The starting design is a nanobody that sits against a largely helical face of an RNA-binding protein from Mesorhizobium.

Target sequence: MSSLHKRNPGFHPSDLQLCQRVFDRVCLERKLDRMSGQSDVQRLAATVFSLFQNGCRNEGELLESFRRTRQ

Starting nanobody: QWQLVESGGGLVQAGGSLRLSCTASGFTISNYFMGWYRQTAGNEREWVAWILKYDLTFYADSVKGRFTISRDNAKNTVYLQMNSLKPEDTAVYYCAAADSRYGPNAKIDYWGQGTPVTVSS

Predicted complex (target, then binder):
């Protein structure tokens, strides 16, 4: 079945769930307040998005990227 | 008996600003990922922005730095602030809601009816 989003790859809803889980887990591991709006939290959000757009679609690989960089 | 109702669309000059609103009824937006799509004639709907739990936000490259998605859970409303508008932003803008919980078939559960935005040169 062809993707309805070929022109704009965007986010499928399951991709959103993956991004949310990774963000939550990294915030927990780094003891960041997800509700704070601080620059560290904003940078983390941008990094999750960047990794996803650059082709990392596996939750384990995403988490390991953050664990190695300690960001 | 769920509903998403968009408002705030209209005609605006290039360089101008608009704020779109999307109010939900029949469900609580705090349990959902909320987003905006747009569609031009002859094209498929194009993703614009998503806001996830704890204000985790994502934007399409074409709008990054110009558009801001936000929400007010108390008003059950999501917003799209559109600044520095360009004629290329002309489209019908649709609000979307996707279940933030686990499920075997993640999908967009609700779509709004759309609000037209025209950006004139």
């Amino acid at each position: 079945m062809s993707s309805l989003h070929k022109r704009n790859p965007g986010f499928h809803p399951s991709d959103l769930q993956l991004c949310q889980r990774v963000f939550d887990r990294v915030c927990l591991e780094r003891k960041l307040d997800r509700m704070s709006g601080q620059s560290d939290v904003q940078r983390l959000a941008a990094t999750v998005f960047s990794l996803f757009q650059n082709g990392c679609r596996n939750e384990g690989e995403l988490l390991e990227s953050f664990r190695r960089t300690r960001q | 008996q769920w509903q998403l109702v968009e408002s705030g669309g209209g005609l605006v000059q290039a360089g101008g600003s608009l704020r779109l609103s999307c109010t939900a009824s029949g469900f609580t937006i705090s349990n959902y990922f909320m987003g905006w799509y747009r569609q031009t004639a002859g094209n498929e709907r194009e993703w614009v922005a998503w806001i996830l739990k704890y204000d985790l936000t994502f934007y399409a490259d074409s709008v990054k730095g110009r558009f801001t998605i936000s929400r007010d859970n108390a008003k059950n409303t999501v917003y799209l602030q559109m600044n520095s508008l360009k004629p290329e932003d002309t489209a019908v803008y649709y609000c979307a809601a996707a279940d933030s919980r686990y499920g075997p078939n993640a999908k967009i559960d609700y779509w709004g009816q759309g609000t037209p935005v025209t950006v004139s040169s």

Residues are numbered sequentially along each chain, not by an antibody scheme. The binder's CDR2 loop supplies much of the interface: Trp50, Leu52, Leu56 and Phe58 cover a hydrophobic patch formed by the target's Phe11, Leu16, Cys19, Phe23, Ala45 and Phe49. Framework residue Trp47 and CDR1 residue Phe33 extend that coverage, while CDR3 meets the target at Pro13 and Gln17.

All structures and binding effects here are computed estimates, untested by experiment. Each candidate is built on, and compared with, the best design so far, called the template.

## Candidate 1: Tyr102Asp

Tyr102Asp, in CDR3, is expected to strengthen the complex. The tyrosine only grazes target Gln17, whereas the aspartate rests against target Arg21 and forms a salt bridge with it. Another salt bridge appears between binder Glu44 and target Arg7. Trading an underused ring for a complementary charge probably explains the gain, and this candidate becomes the template.

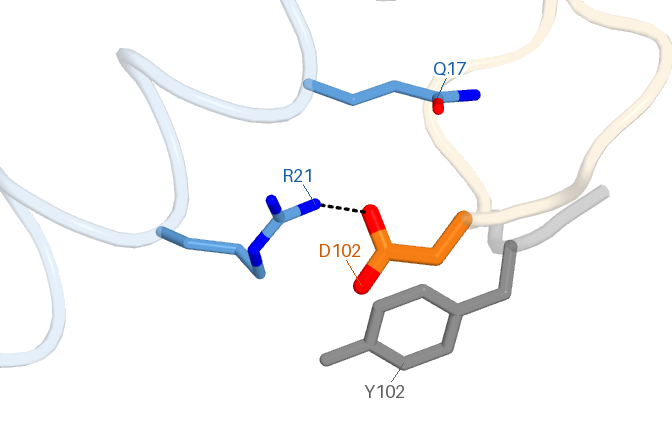
Tyr102Asp beside target Gln17 and Arg21, with the old side chain in gray, the new one in orange and target residues in blue. These views use one predicted model apiece and draw its polar contacts as dashes; the description keeps to bonds found in a majority of the models.

## Candidate 2: Phe33Asn

When Phe33Asn is introduced into CDR1, predicted binding is greatly weakened. The phenylalanine lies across target Leu16, Gln17 and Gln20, and with asparagine the binder cannot be placed reliably. A small polar amide probably cannot replace the broad surface that the ring lays against this helix. Phe33 stays.

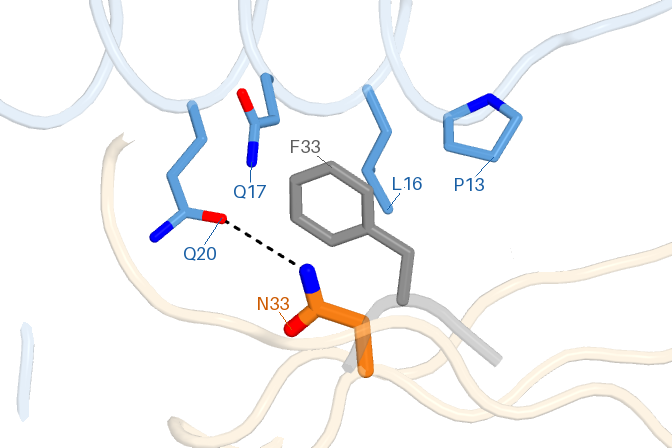
Phe33Asn with target Pro13, Leu16, Gln17 and Gln20.

## Candidate 3: Leu52Asn

The next substitution is Leu52Asn, in CDR2, and the predicted outcome is a steep decline in binding. Leucine nestles against target Leu16 and Gln20, while the variant has no dependable bound arrangement. Since the side chains are similar in size, the likely problem is polarity at the hydrophobic patch. The template keeps Leu52.

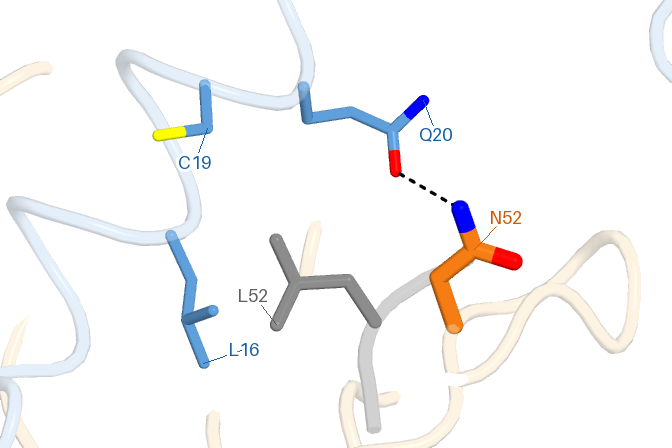
Leu52Asn with target Leu16, Cys19 and Gln20.

## Candidate 4: Gly103His

Incorporating Gly103His into CDR3 is predicted to leave affinity about the same. Histidine, like glycine, merely brushes target Gln17, so the added ring finds little to do. The bridge from binder Glu44 to target Arg7 disappears without evident cost, suggesting that it matters little. The substitution is not carried forward.

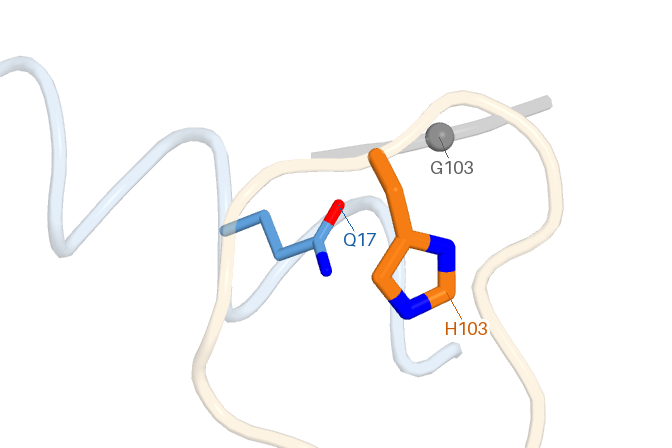
Gly103His with target Gln17.

## Candidate 5: Ile108Gly

Set against the template, the Ile108Gly variant shows inferior modeled binding. This CDR3 isoleucine touches target Pro13 only lightly, and glycine makes no lasting contact. Farther away, binder Asp102 loses its salt bridge to target Arg21, and binder Tyr54 leaves target Phe23. Isoleucine may support a loop shape that flexible glycine cannot hold, and it is retained.

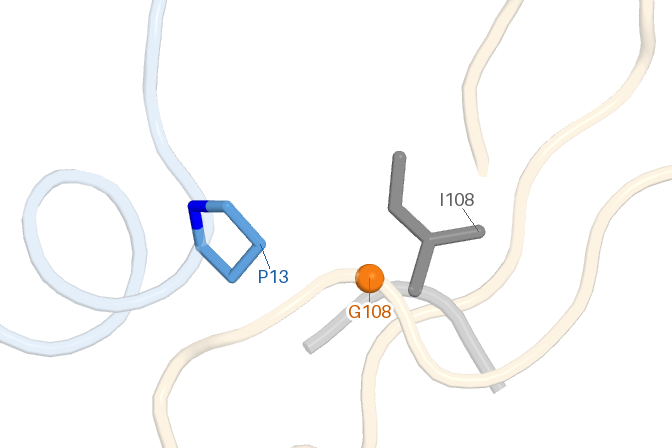
Ile108Gly with target Pro13.

## Candidate 6: Leu52Arg and Tyr54Glu

With Leu52Arg and Tyr54Glu together in CDR2, predicted affinity falls sharply. In the template, Leu52 covers target Leu16 and Gln20, while Tyr54 lies against target Phe23, Arg34 and Met35 and hydrogen-bonds to that arginine. The variant yields no trustworthy pose. Charged groups probably suit these packing roles poorly, though the effects of the substitutions cannot be separated. Neither is kept.

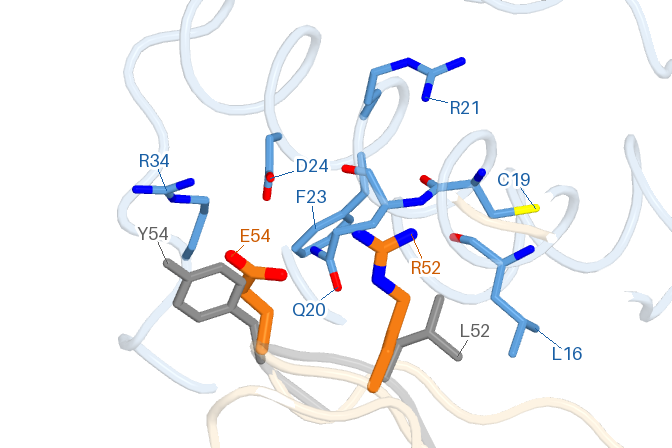
Leu52Arg and Tyr54Glu, laid onto the template's pose, with target residues including Leu16, Gln20, Phe23, Asp24 and Arg34.

## Candidate 7: Thr57Phe and Lys107Phe

Thr57Phe in CDR2 and Lys107Phe in CDR3 are together expected to weaken the complex. Neither ring finds a new partner: position 57 still has no stable target contact, and position 107 still skims target Pro13. Contacts shift elsewhere, with binder Leu56 reaching target Gln20 but binder Tyr54 and Asp102 losing their packing against target Phe23 and Arg21, respectively. The cost may be indirect and cannot be assigned to either substitution. The template is unchanged.

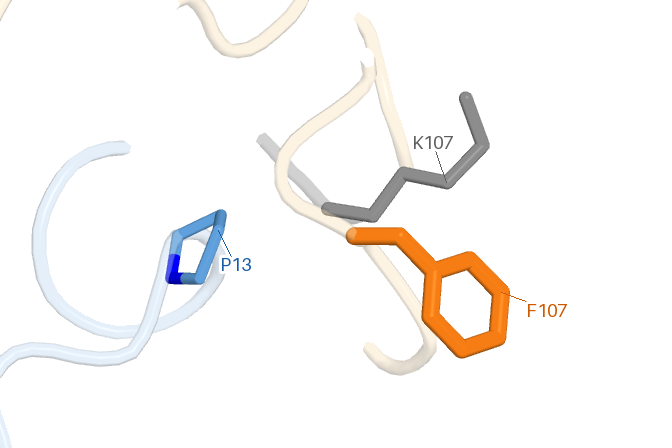
Lys107Phe with target Pro13.

## Candidate 8: Phe58Asn

When Phe58Asn is introduced into CDR2, modeled binding improves. Phenylalanine contacts target Cys19 and Phe49, whereas asparagine sits against target Phe11 and Phe49 and hydrogen-bonds to target Gln53. The binder's Leu52 and Leu56 now reach Phe49 too, and its Ala60 meets target Asn8. The smaller side chain may let its neighbors settle closer to the patch. This becomes the template.

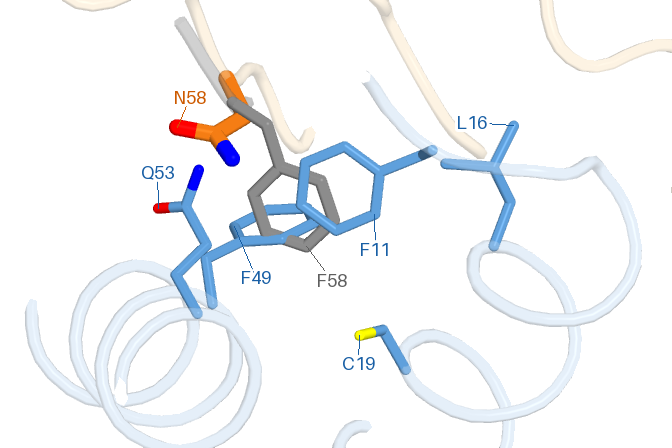
Phe58Asn with target Phe11, Leu16, Cys19, Phe49 and Gln53.

## Candidate 9: Ser100Thr

CDR3 receives Ser100Thr, and the computed outcome is a decline in binding. Either residue makes only glancing contact with target Gln17, so local contacts do not explain the result. Elsewhere, alongside some gains, binder Ala60 and Ser62 let go of target Asn8, and binder Asp102 loses its packing against target Arg21. Threonine is not adopted.

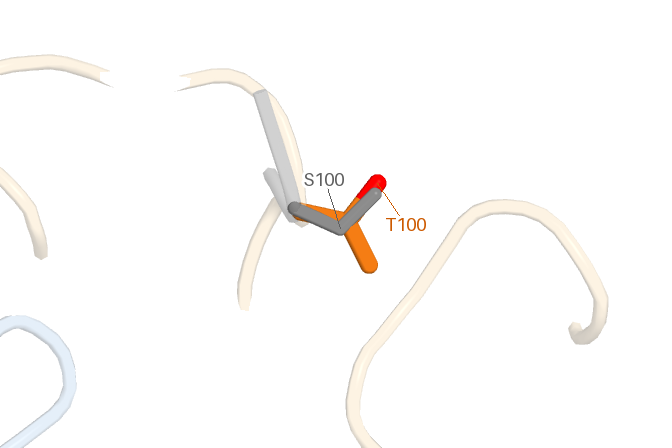
Ser100Thr, with no target residue near enough to be drawn.

## Candidate 10: Leu56Trp

Incorporating Leu56Trp into CDR2 is predicted to reduce affinity. Tryptophan keeps leucine's contacts with target Phe23, Ala45 and Phe49, adds target Cys19 and Val48, and hydrogen-bonds to the Ala45 backbone. However, binder Asn58 loses target Phe11, and binder Ser62 loses its hydrogen bond to target Asn8. The bulky ring seems to fit at the expense of the surrounding interface, so Leu56 stays.

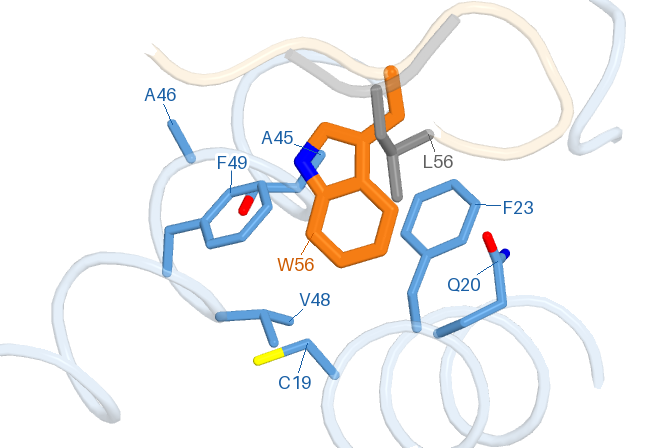
Leu56Trp with target residues including Cys19, Phe23, Ala45, Val48 and Phe49.

## Candidate 11: Phe33Tyr and Ala98Leu

A variant with Phe33Tyr in CDR1 and Ala98Leu in CDR3 is far inferior to the template in predicted binding. Tyrosine holds on to target Leu16 and Gln17 but not Gln20, while leucine meets target Pro13 as alanine does. A backbone hydrogen bond to target Gln17 moves from binder Arg101 to Asp102, and contacts with target Asn8 vanish. Added bulk may crowd the helix, but either substitution could be responsible. Both are set aside.

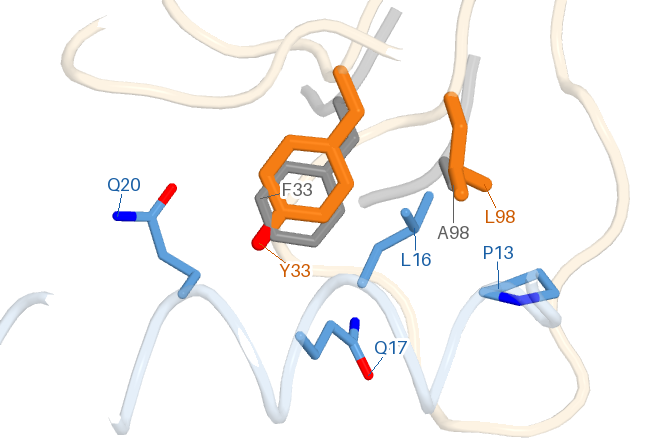
Phe33Tyr and Ala98Leu with target Pro13, Leu16, Gln17 and Gln20.

## Candidate 12: Asn58Leu and Ser100Asn

With Asn58Leu in CDR2 and Ser100Asn in CDR3, predicted affinity rises. Leucine gives up the hydrogen bond to target Gln53 but contacts target Leu16 as well as Phe11 and Phe49. Binder Trp50 trades its packing against Phe11 for a hydrogen bond to that residue's backbone. Asn100 has no persistent target contact, where serine grazes Gln17.

A compact hydrophobic residue on a hydrophobic patch is a plausible explanation, although this comparison cannot divide the credit. Both substitutions enter the template.

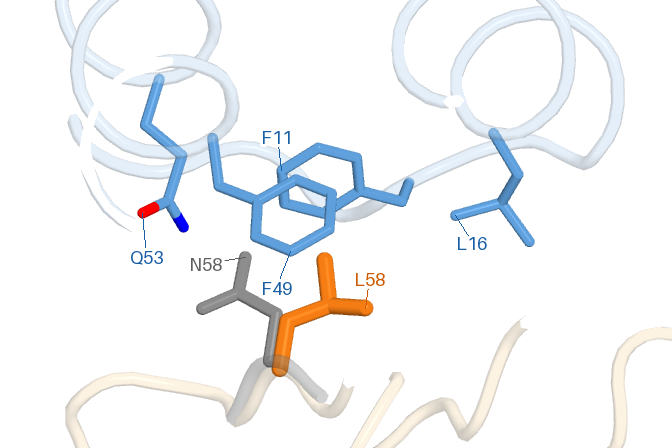
Asn58Leu with target Phe11, Leu16, Phe49 and Gln53.

## Candidate 13: Leu56Trp alongside Leu58

Leu56Trp, made in the updated template, is again expected to weaken the complex. This time tryptophan contacts target Phe23 and Ala45 but misses Phe49. Binder Lys53 loses its backbone hydrogen bond to target Gln20, and binder Leu58 parts from target Leu16. In both settings the large ring appears to unsettle its neighbors, and leucine remains.

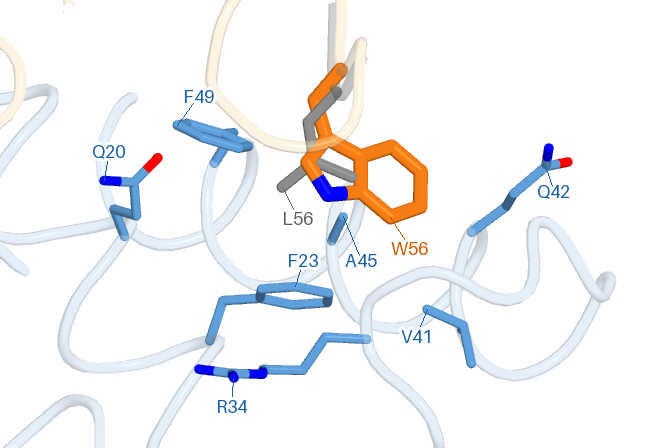
Leu56Trp with target residues including Gln20, Phe23, Ala45 and Phe49.

## Candidate 14: Asp102Tyr

When Asp102Tyr returns the starting residue to this CDR3 position, modeled binding is weakened. Tyrosine still leans on target Arg21 but cannot form a salt bridge, and binder Leu56 slips off target Phe49. Together with the first candidate, this suggests that the charge matters beyond simple contact. Asp102 is kept.

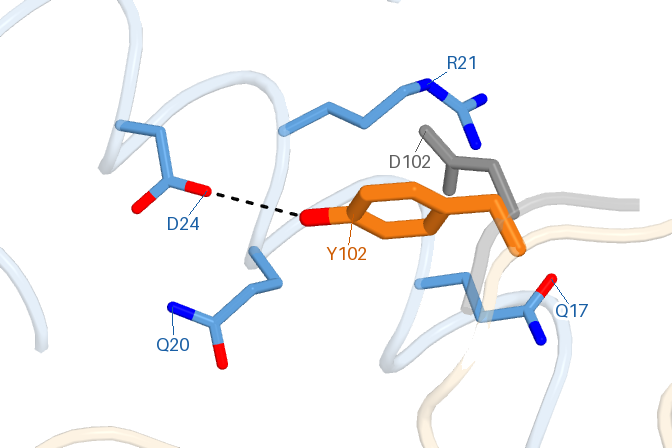
Asp102Tyr with target Gln17, Gln20, Arg21 and Asp24.

## Candidate 15: Ala98Ile

The substitution here is Ala98Ile, in CDR3, and the predicted outcome is a large drop in binding. Both residues contact target Pro13, but the surroundings rearrange. Despite some new contacts, binder Trp50 and Arg101 lose their hydrogen bonds to target Phe11 and Gln17, respectively, and binder Asp102 loses its packing against target Arg21. The space beside Pro13 probably suits only a small residue, which would also fit the candidate containing Ala98Leu. Alanine stays.

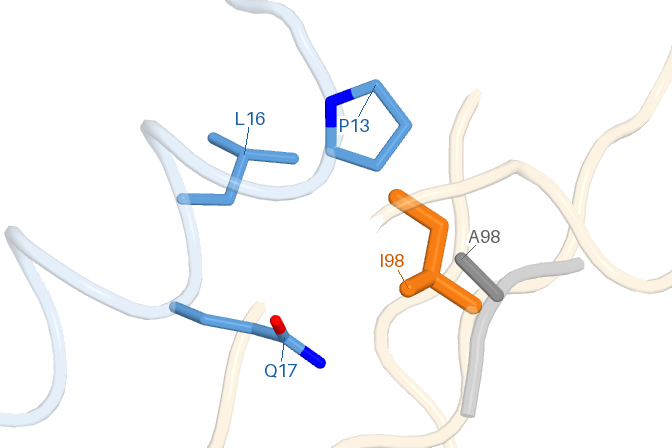
Ala98Ile with target Pro13, Leu16 and Gln17.

## Candidate 16: Lys53Thr

Incorporating Lys53Thr into CDR2 is expected to reduce affinity. Lysine lies along target Gln20 and hydrogen-bonds to it through the binder's backbone. Threonine also forms a hydrogen bond there but lacks the packing, and binder Leu58 loses target Leu16. The long lysine side chain may provide surface that a short, branched one cannot. The template keeps Lys53.

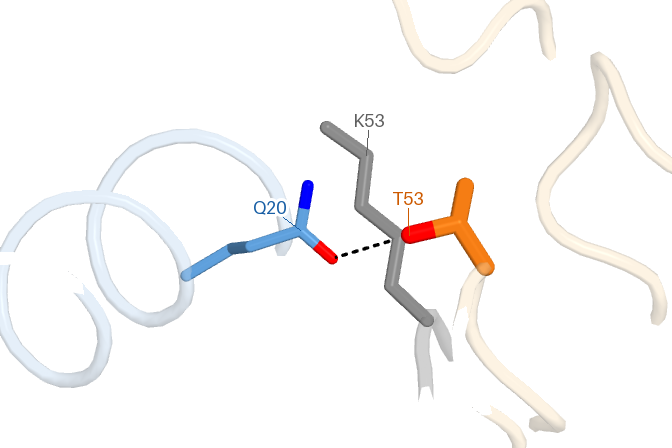
Lys53Thr with target Gln20.

## Candidate 17: Ala106Tyr

Compared with the template, the CDR3 variant Ala106Tyr has far poorer computed binding. Alanine tucks against target Pro13 and Ser14, while tyrosine retains only Ser14. CDR3 rearranges its backbone hydrogen bonds, forming new ones to target Ser14 and Gln17, but binder Leu56 and Leu58 lose target Phe49 and Leu16, respectively. Accommodating the ring may shift the binder on the hydrophobic patch. Ala106 is retained.

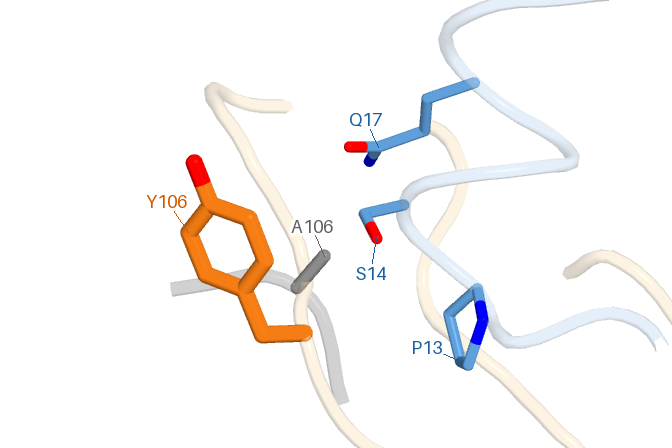
Ala106Tyr with target Pro13, Ser14 and Gln17.

## Candidate 18: Leu58Phe

With Leu58Phe, which restores the starting CDR2 residue, predicted affinity falls. The ring keeps target Phe11 and Phe49 and exchanges target Leu16 for Cys19. Binder Leu52 and Leu56 both lose Phe49, the contact they gain with Phe58Asn. Phenylalanine thus seems to obstruct its neighbors where asparagine and leucine leave room. Leu58 stays.

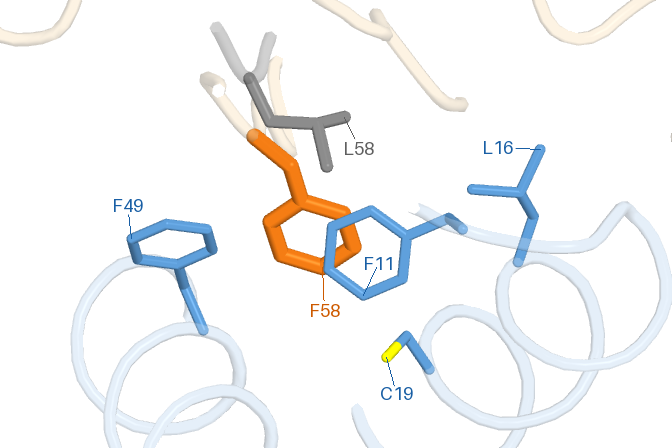
Leu58Phe with target Phe11, Leu16, Cys19 and Phe49.

## Candidate 19: Tyr54Asp

Tyr54Asp, in CDR2, is expected to weaken the complex severely. Aspartate still contacts target Arg34 and Met35 and even forms a salt bridge with the arginine. However, it gives up tyrosine's packing against target Phe23 and brings a negative charge close to target Asp24. Repulsion and lost aromatic surface probably outweigh the bridge, a reading consistent with the candidate containing Tyr54Glu. Tyr54 is kept.

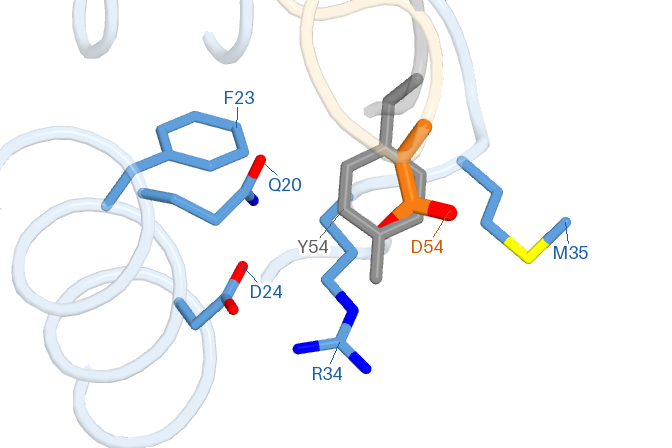
Tyr54Asp with target Gln20, Phe23, Asp24, Arg34 and Met35.

## The final design

Candidate 12 is the best overall, differing from the start by Phe58Leu, Ser100Asn and Tyr102Asp. Its predicted binding is far better than the starting design's, although confidence in the modeled interface is only moderate.

Final sequence: QWQLVESGGGLVQAGGSLRLSCTASGFTISNYFMGWYRQTAGNEREWVAWILKYDLTLYADSVKGRFTISRDNAKNTVYLQMNSLKPEDTAVYYCAAADNRDGPNAKIDYWGQGTPVTVSS

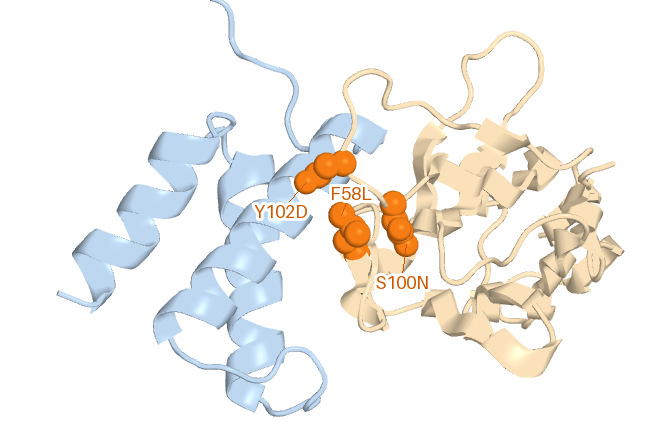
The final complex, with the target in pale blue, the binder in pale orange and side chains that differ from the start as orange spheres.

## What this target wants

The predictions favor a hydrophobic center with carefully sized side chains. Leucines at binder positions 52, 56 and 58 share target Phe49 and cover the patch around it, accompanied by Trp47 and Trp50, which are never varied. Aromatic rings are preferred at position 33, against target Leu16 and Gln17, and at position 54, against target Phe23, Arg34 and Met35. Binder Lys53 suits target Gln20.

In CDR3, the models favor aspartate at 102 to pair with target Arg21, small alanines at 98 and 106 beside target Pro13, and isoleucine over glycine at 108.

They disfavor small polar residues at 33 and 52, large rings at 56 and 58, extra bulk at 98 and 106, and a negative charge at 54 near target Asp24. A new contact or salt bridge appears to help only when the surrounding interface can accommodate it.